Substitutions in a minibinder against a LAGLIDADG domain protein

The target was a homing endonuclease LAGLIDADG domain-containing protein from a Cloacimonadota bacterium.

Target sequence: MQLTIPLPASSQVLFGFIIDSMEGTAIHSQGADKNQLILTLHPSTLPELQTFCAAWNGYYINQPQLQLNLEAIMNTTNISYELHSPGEICNV

Starting binder sequence: MSELEERIIERAERILEKLKDKVLEYKDGDYGFEYDDKDFEEYVIELVGFLKFAFKPELKGDEELPEEEKEIVLALIAGLIDEFKERLLEEN

Folding the sequences together gives this model.
């Protein structure tokens, strides 16, 4: 499965380094937008990713632009998957 | 008790070794992300801060230690992270 993580480019290096070092949690890649990171993972590692996101949010508690809501990210991914249908050209 | 503690410490060492490799690749300037403008020292300082914060929650749920043992393990991990920081910054 793939998740699109909304992160400023300046934070993506740190996020990606730690994710890659956590052996078997996820693989990061550059998103289509400079403020997006793609995580490729097996669904069985979602609990580990949730734990990591909780630690990330705690460390960056004073930077609301860096906060990650994994539940919202998964919902957005599902919406983007559905929007791959014929009505997908809308972008605001 | 000491067996569980050793496994936690060894895992921390493996994570730090992989992170060291990633940080050194960034220092060489061939990271692959075009949007990152932080310098090397800034990345090392931010990474160390996150590691010291995250390892507390990264004692995954299957490593429930008594409070006294938890304090010892966290102190040892903090020491490993400090050595990681010093080695990276002193080489520059």
């Amino acid at each position: 499965m793939q998740l699109t993580i909304p992160l400023p480019a300046s934070s993506q290096v740190l996020f990606g380094f730690i994710i890659d070092s956590m052996e078997g949690t996820a693989i990061h890649s550059q998103g289509a937008d400079k403020n997006q990171l793609i995580l490729t993972l097996h669904p069985s590692t979602l609990p580990e990713l949730q734990t990591f996101c909780a630690a990330w949010n705690g460390y960056y508690i004073n930077q609301p632009q860096l906060q990650l809501n994994l539940e919202a990210i998964m919902n957005t991914t599902n919406i983007s998957y559905e929007l791959h249908s014929p009505g997908e050209i809308c972008n605001v | 008790m000491s067996e569980l503690e050793e496994r936690i410490i060894e895992r921390a060492e493996r994570i730090l070794e992989k992170l060291k490799d990633k940080v050194l690749e960034y220092k060489d300037g061939d990271y692959g992300f075009e949007y990152d403008d932080k310098d090397f020292e800034e990345y090392v300082i931010e990474l160390v801060g996150f590691l010291k914060f995250a390892f507390k929650p990264e004692l995954k749920g299957d490593e429930e230690l008594p409070e006294e043992e938890k304090e010892i393990v966290l102190a040892l991990i903090a020491g490993l992270i400090d050595e990681f920081k010093e080695r990276l910054l002193e080489e520059n």

All structures and outcomes were computed rather than measured, with each substitution judged by how a structure prediction rated the interface.

The first variant, L19F+D36N, was predicted to bind more weakly than the starting design, which remained the parent, the design on which new variants were built. In the binder's first helix, L19 had rested against target F17, I18 and S21, while loop residue D36 only grazed target S10. The variant could not be placed reliably on the target. Crowding by the larger phenylalanine was plausible, but the two substitutions were not separated.

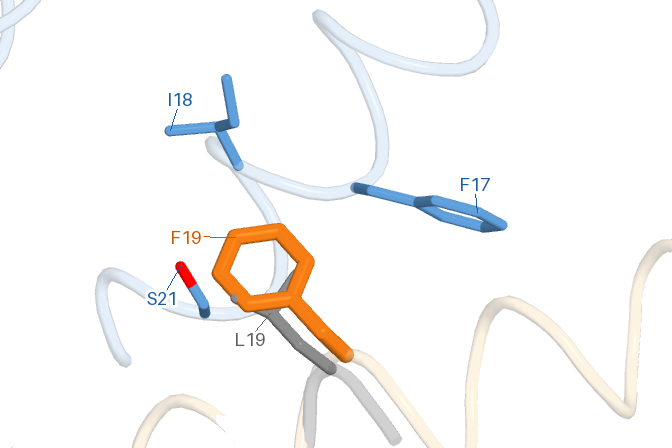
L19F is shown with target F17, I18 and S21, with the old side chain gray, the new one orange and target residues blue. Here and below, any dashes link polar atoms that lie close in one sampled model; some don't hold up in repeat predictions, and the text doesn't count them.

F33S left predicted binding essentially unchanged and was not kept. The binder's loop phenylalanine had brushed target V13, and serine made no lasting contact, suggesting that the ring had contributed little.

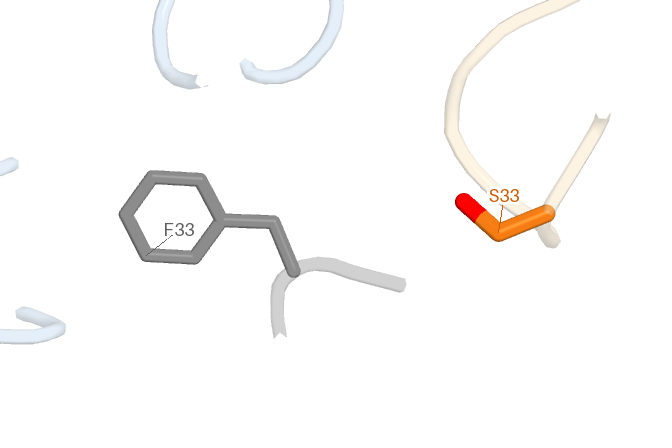
F33S is shown with the old binder laid onto the new pose and no target residue near enough to draw.

F50I+P57L improved predicted binding and became the parent. In the binder's second helix, F50 had sat against target I18, F52, A55, W56 and Y59. Isoleucine occupied the same largely aromatic patch, giving up A55 and gaining Y60. Binder P57 had scarcely reached target A55, whereas leucine lay against target A54 and A55. Replacing proline may also have steadied the helix, though neither substitution could be credited alone.

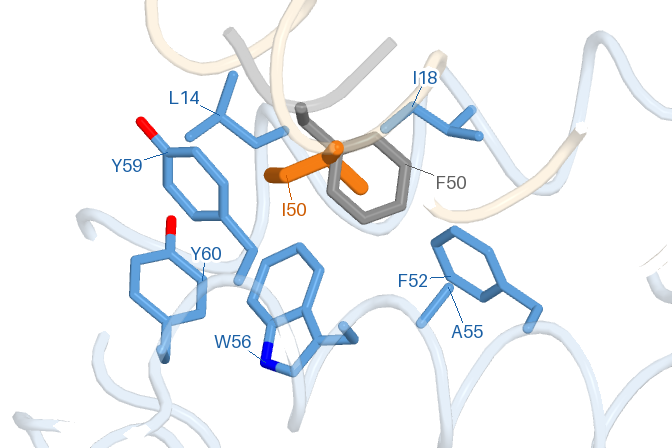
F50I is shown among target L14, I18, F52, A55, W56, Y59 and Y60.

With E46D, predicted binding stayed about level, and the parent was retained. Binder E46, in the second helix, had touched target L14, Y59 and Y60 and formed a hydrogen bond to Y60. The shorter aspartate contacted only Y59 and hydrogen-bonded to it instead. Either tyrosine apparently made an adequate partner for a carboxylate.

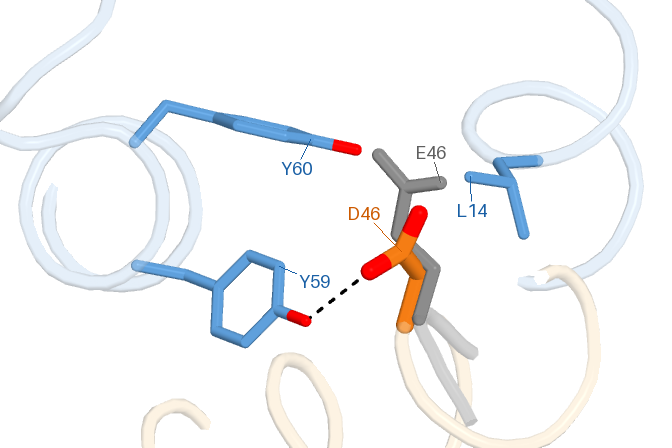
E46D is shown beside target L14, Y59 and Y60.

L19G+F53N sharply reduced predicted binding and was discarded. Glycine kept only faint contact with target F17 and S21 and lost leucine's contact with I18. In the second helix, binder F53 had covered target A55, G58 and Y59, while asparagine met only A55, with a hydrogen bond to its backbone. Both substitutions removed nonpolar surface, and glycine can also loosen a helix, so this variant alone could not assign the loss.

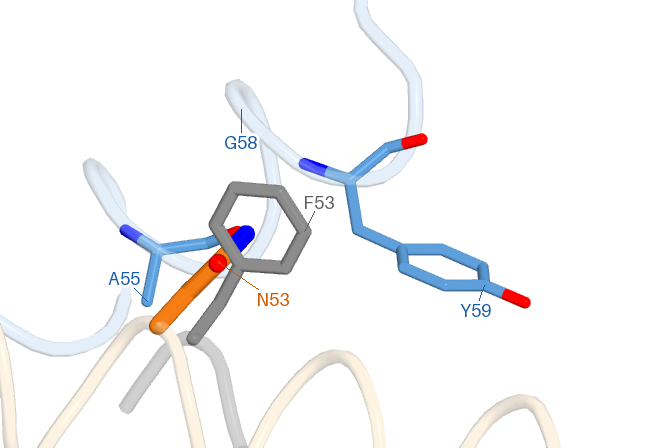
F53N is shown with target A55, G58 and Y59.

The E46L variant was predicted to bind far more weakly than the parent. Leucine could not supply glutamate's hydrogen bond to target Y60, which suggested that nonpolar contact was not enough here. No dependable bound structure emerged to check that explanation.

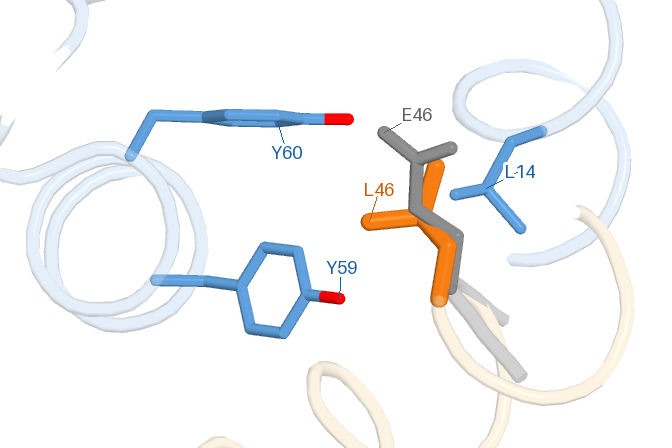
E46L is shown near target L14, Y59 and Y60.

E46K reduced predicted binding. Lysine stayed against target Y59 but lost L14 and Y60, including the hydrogen bond. Elsewhere, binder Y31 left target V13 and F17, and binder Y43 lost target V13 while gaining a hydrogen bond to the backbone of target L14. Reversing the charge seemed to have shifted the interface beyond the substituted site.

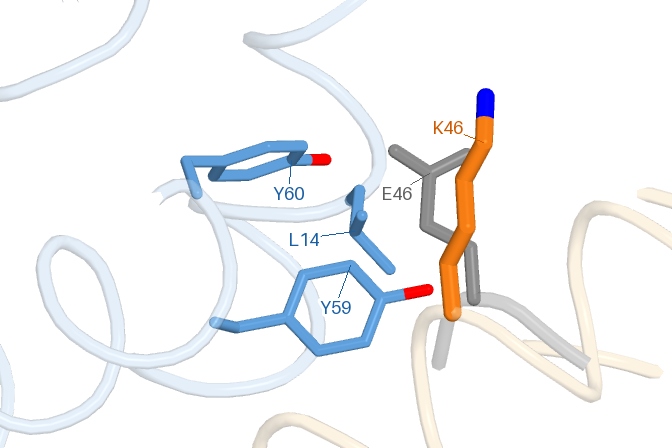
E46K is shown alongside target L14, Y59 and Y60.

For E46F, predicted binding was greatly reduced, so the parent kept its glutamate. The binder's placement was too uncertain to tell whether the ring replaced any contacts with target L14, Y59 or Y60. Taken together, the variants at this position suggested a need for polarity, with acids favored, lysine poorer and hydrophobic side chains poorest.

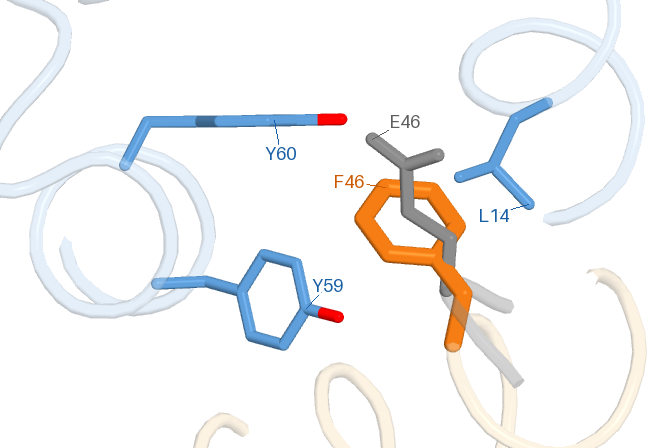
E46F is shown with target L14, Y59 and Y60.

F53V made little difference to predicted binding and was not adopted. Valine held on to target A55 but fell short of G58 and Y59, and binder Y31 lost its contacts with target V13 and F17. The phenylalanine's wider reach appeared dispensable.

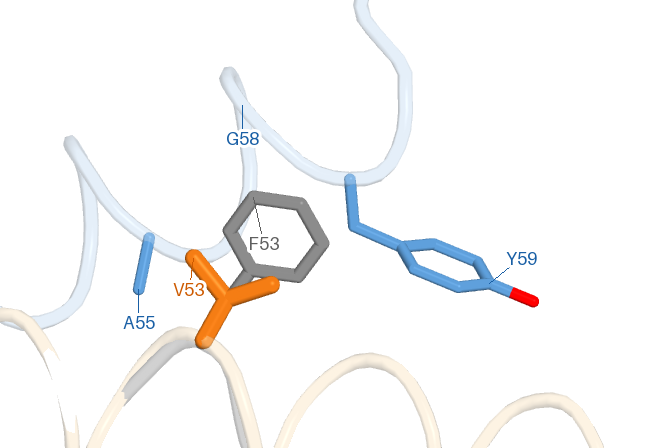
F53V is shown beside target A55, G58 and Y59.

The Y43F variant was predicted to bind more tightly and took over as parent. Both rings, projecting from the second helix, nestled against target V13, L14 and F17. Binder K18 gained contact with target E23, while binder L19 lost target I18 and binder Y31 lost target V13 and F17. Removing a hydroxyl may have made the ring easier to bury on this nonpolar patch, but the contacts alone did not explain the gain.

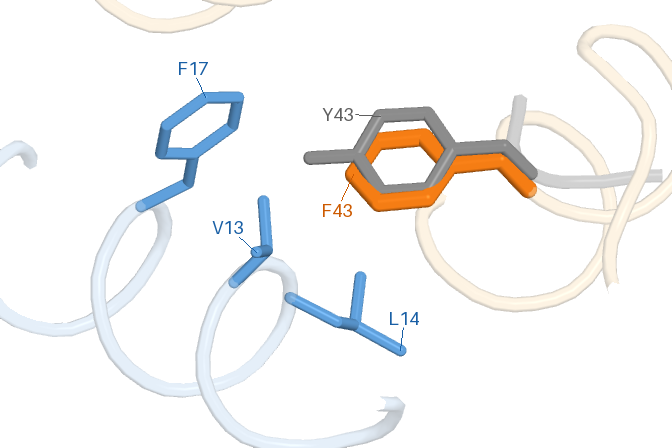
Y43F is shown with target V13, L14 and F17.

Predicted binding fell with Y26D, which was dropped. The tyrosine in the binder's first helix had spanned target V13 and F17, whereas aspartate reached only F17. New contacts from binder F33 to target V13 and from binder D36 to target S10 did not compensate. A short, charged side chain was probably a poor cover for this hydrophobic surface.

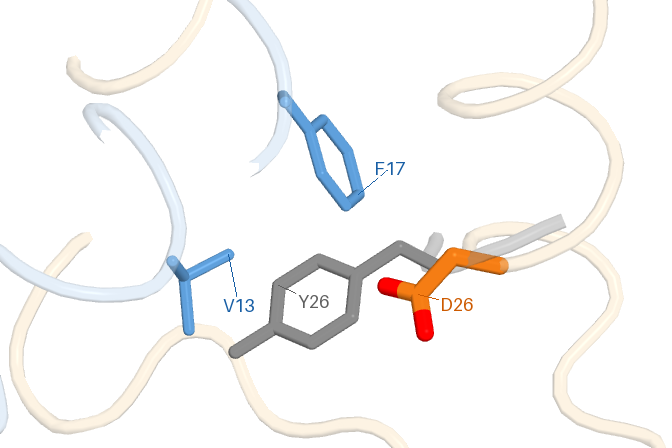
Y26D is shown next to target V13 and F17.

A54L improved predicted binding and was carried forward into the parent. The alanine in the binder's second helix had only skimmed target F52 and A55. Leucine extended to target M22, T51 and F52, although binder I50 gave up its own contact with F52. The longer nonpolar side chain likely filled space that alanine had left open.

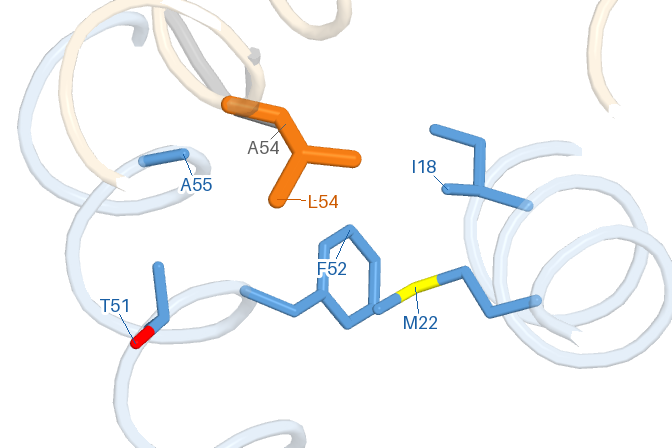
A54L is shown among target I18, M22, T51, F52 and A55.

L51Y+E86S was predicted to bind more weakly than this new parent and was set aside. Neither original residue had consistently touched the target, nor did the serine in the third helix. The tyrosine reached target I18 and hydrogen-bonded to target S21. Binder K22, E46 and L47 gained contacts with target S21, L14 and F17, respectively, but binder I15 and K18 left S21, and binder R14 lost its salt bridge to target E23. The bulky ring may have displaced part of the first helix, though an effect of E86S could not be excluded.

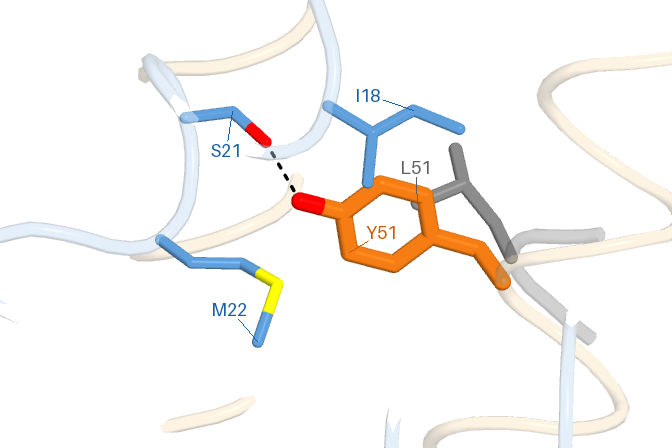
L51Y is shown with target I18, S21 and M22.

After D28K, predicted binding was much the same, and the parent stood. Neither side chain at this first-helix position engaged the target steadily, which probably explained why a charge reversal was tolerated. Binder Y31 regained contact with target F17 without evident benefit.

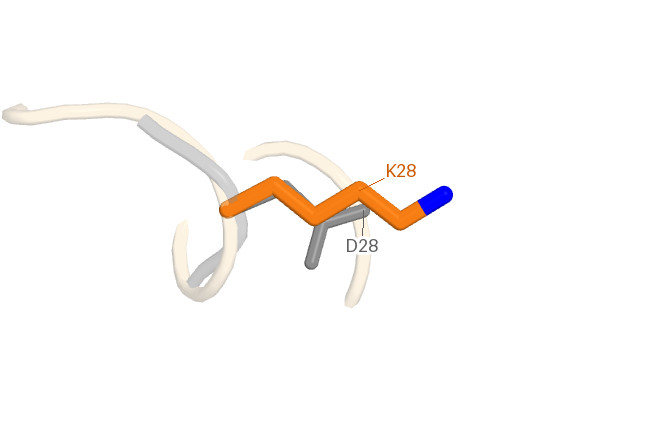
D28K is shown with no target residue close enough to draw.

V23K caused a large drop in predicted binding and was rejected. In the first helix, binder V23 had leaned on target F17, and the lysine variant yielded no trustworthy complex. A long, charged side chain may have fitted badly in a small hydrophobic site.

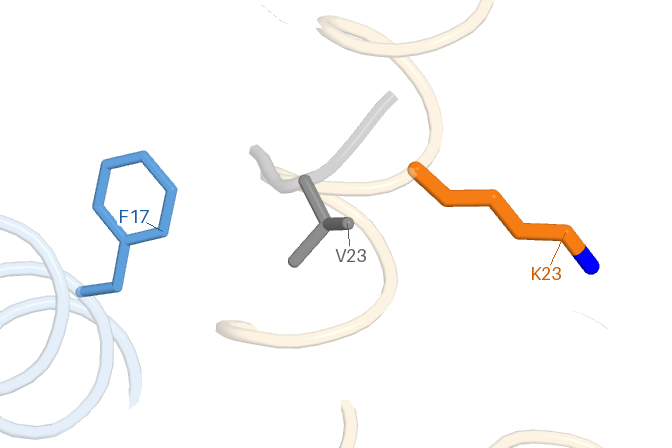
V23K is shown with target F17, with the variant laid onto the earlier design's pose.

F53N on its own left predicted binding about unchanged and was not retained. Asparagine again gave up target G58 and Y59 while touching A55 and hydrogen-bonding to its backbone. This tolerance pointed to L19G as the likely cause of the loss in L19G+F53N, although the parent had changed in between.

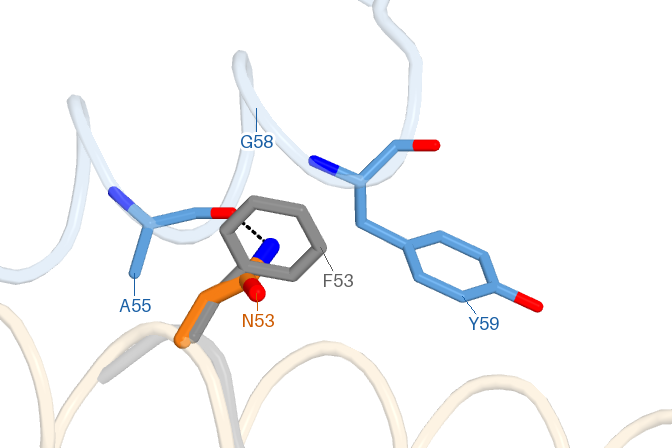
F53N is shown near target A55, G58 and Y59.

The F53L variant was predicted to bind about as tightly as the parent and did not replace it. Leucine preserved the contacts with target A55, G58 and Y59. Like valine and asparagine, it indicated that this position did not need an aromatic ring.

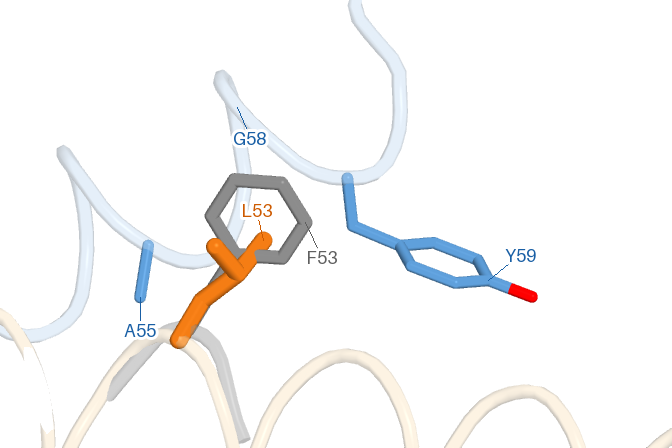
F53L is shown alongside target A55, G58 and Y59.

The best design overall carried Y43F+F50I+A54L+P57L, all in the second helix. It was predicted to bind far more tightly than the starting design, and its interface was modelled with confidence.

Final binder sequence: MSELEERIIERAERILEKLKDKVLEYKDGDYGFEYDDKDFEEFVIELVGILKFLFKLELKGDEELPEEEKEIVLALIAGLIDEFKERLLEEN

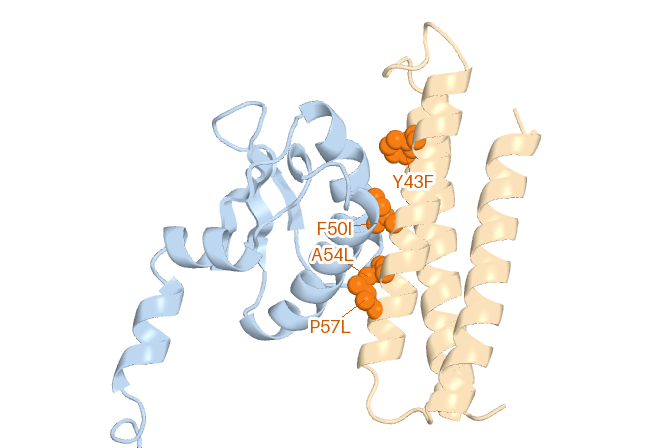
The whole final complex is shown with the target pale blue, the binder pale orange and side chains that differ from the start as orange spheres.

The predictions favored a hydrophobic face on the binder's second helix. Binder F43 and L47 together covered target V13, L14, F17 and I18, and binder I50 met target L14, I18, W56, Y59 and Y60. Binder L54 reached target M22, T51 and F52, and binder L57 lay over target A54 and A55. Phenylalanine at 43 and leucine at 54 each helped individually, whereas I50 and L57 were supported only as a pair and L47 was never varied. Position 46 was best left as glutamate or aspartate, even though the final model showed it touching only target Y59, without a hydrogen bond. Position 53 accepted aromatic, aliphatic and polar side chains.

On the first helix, the predictions favored keeping binder L19, V23 and Y26 around target F17. Beside them lay salt bridges from binder R14 and K18 to target E23 and from binder K22 to target D20, none of them tested directly. The changes to avoid were hydrophobic or positive side chains at binder position 46, charged ones at 23 or 26 and, on the less direct evidence of paired substitutions, glycine or a bulky ring at 19 and tyrosine at 51.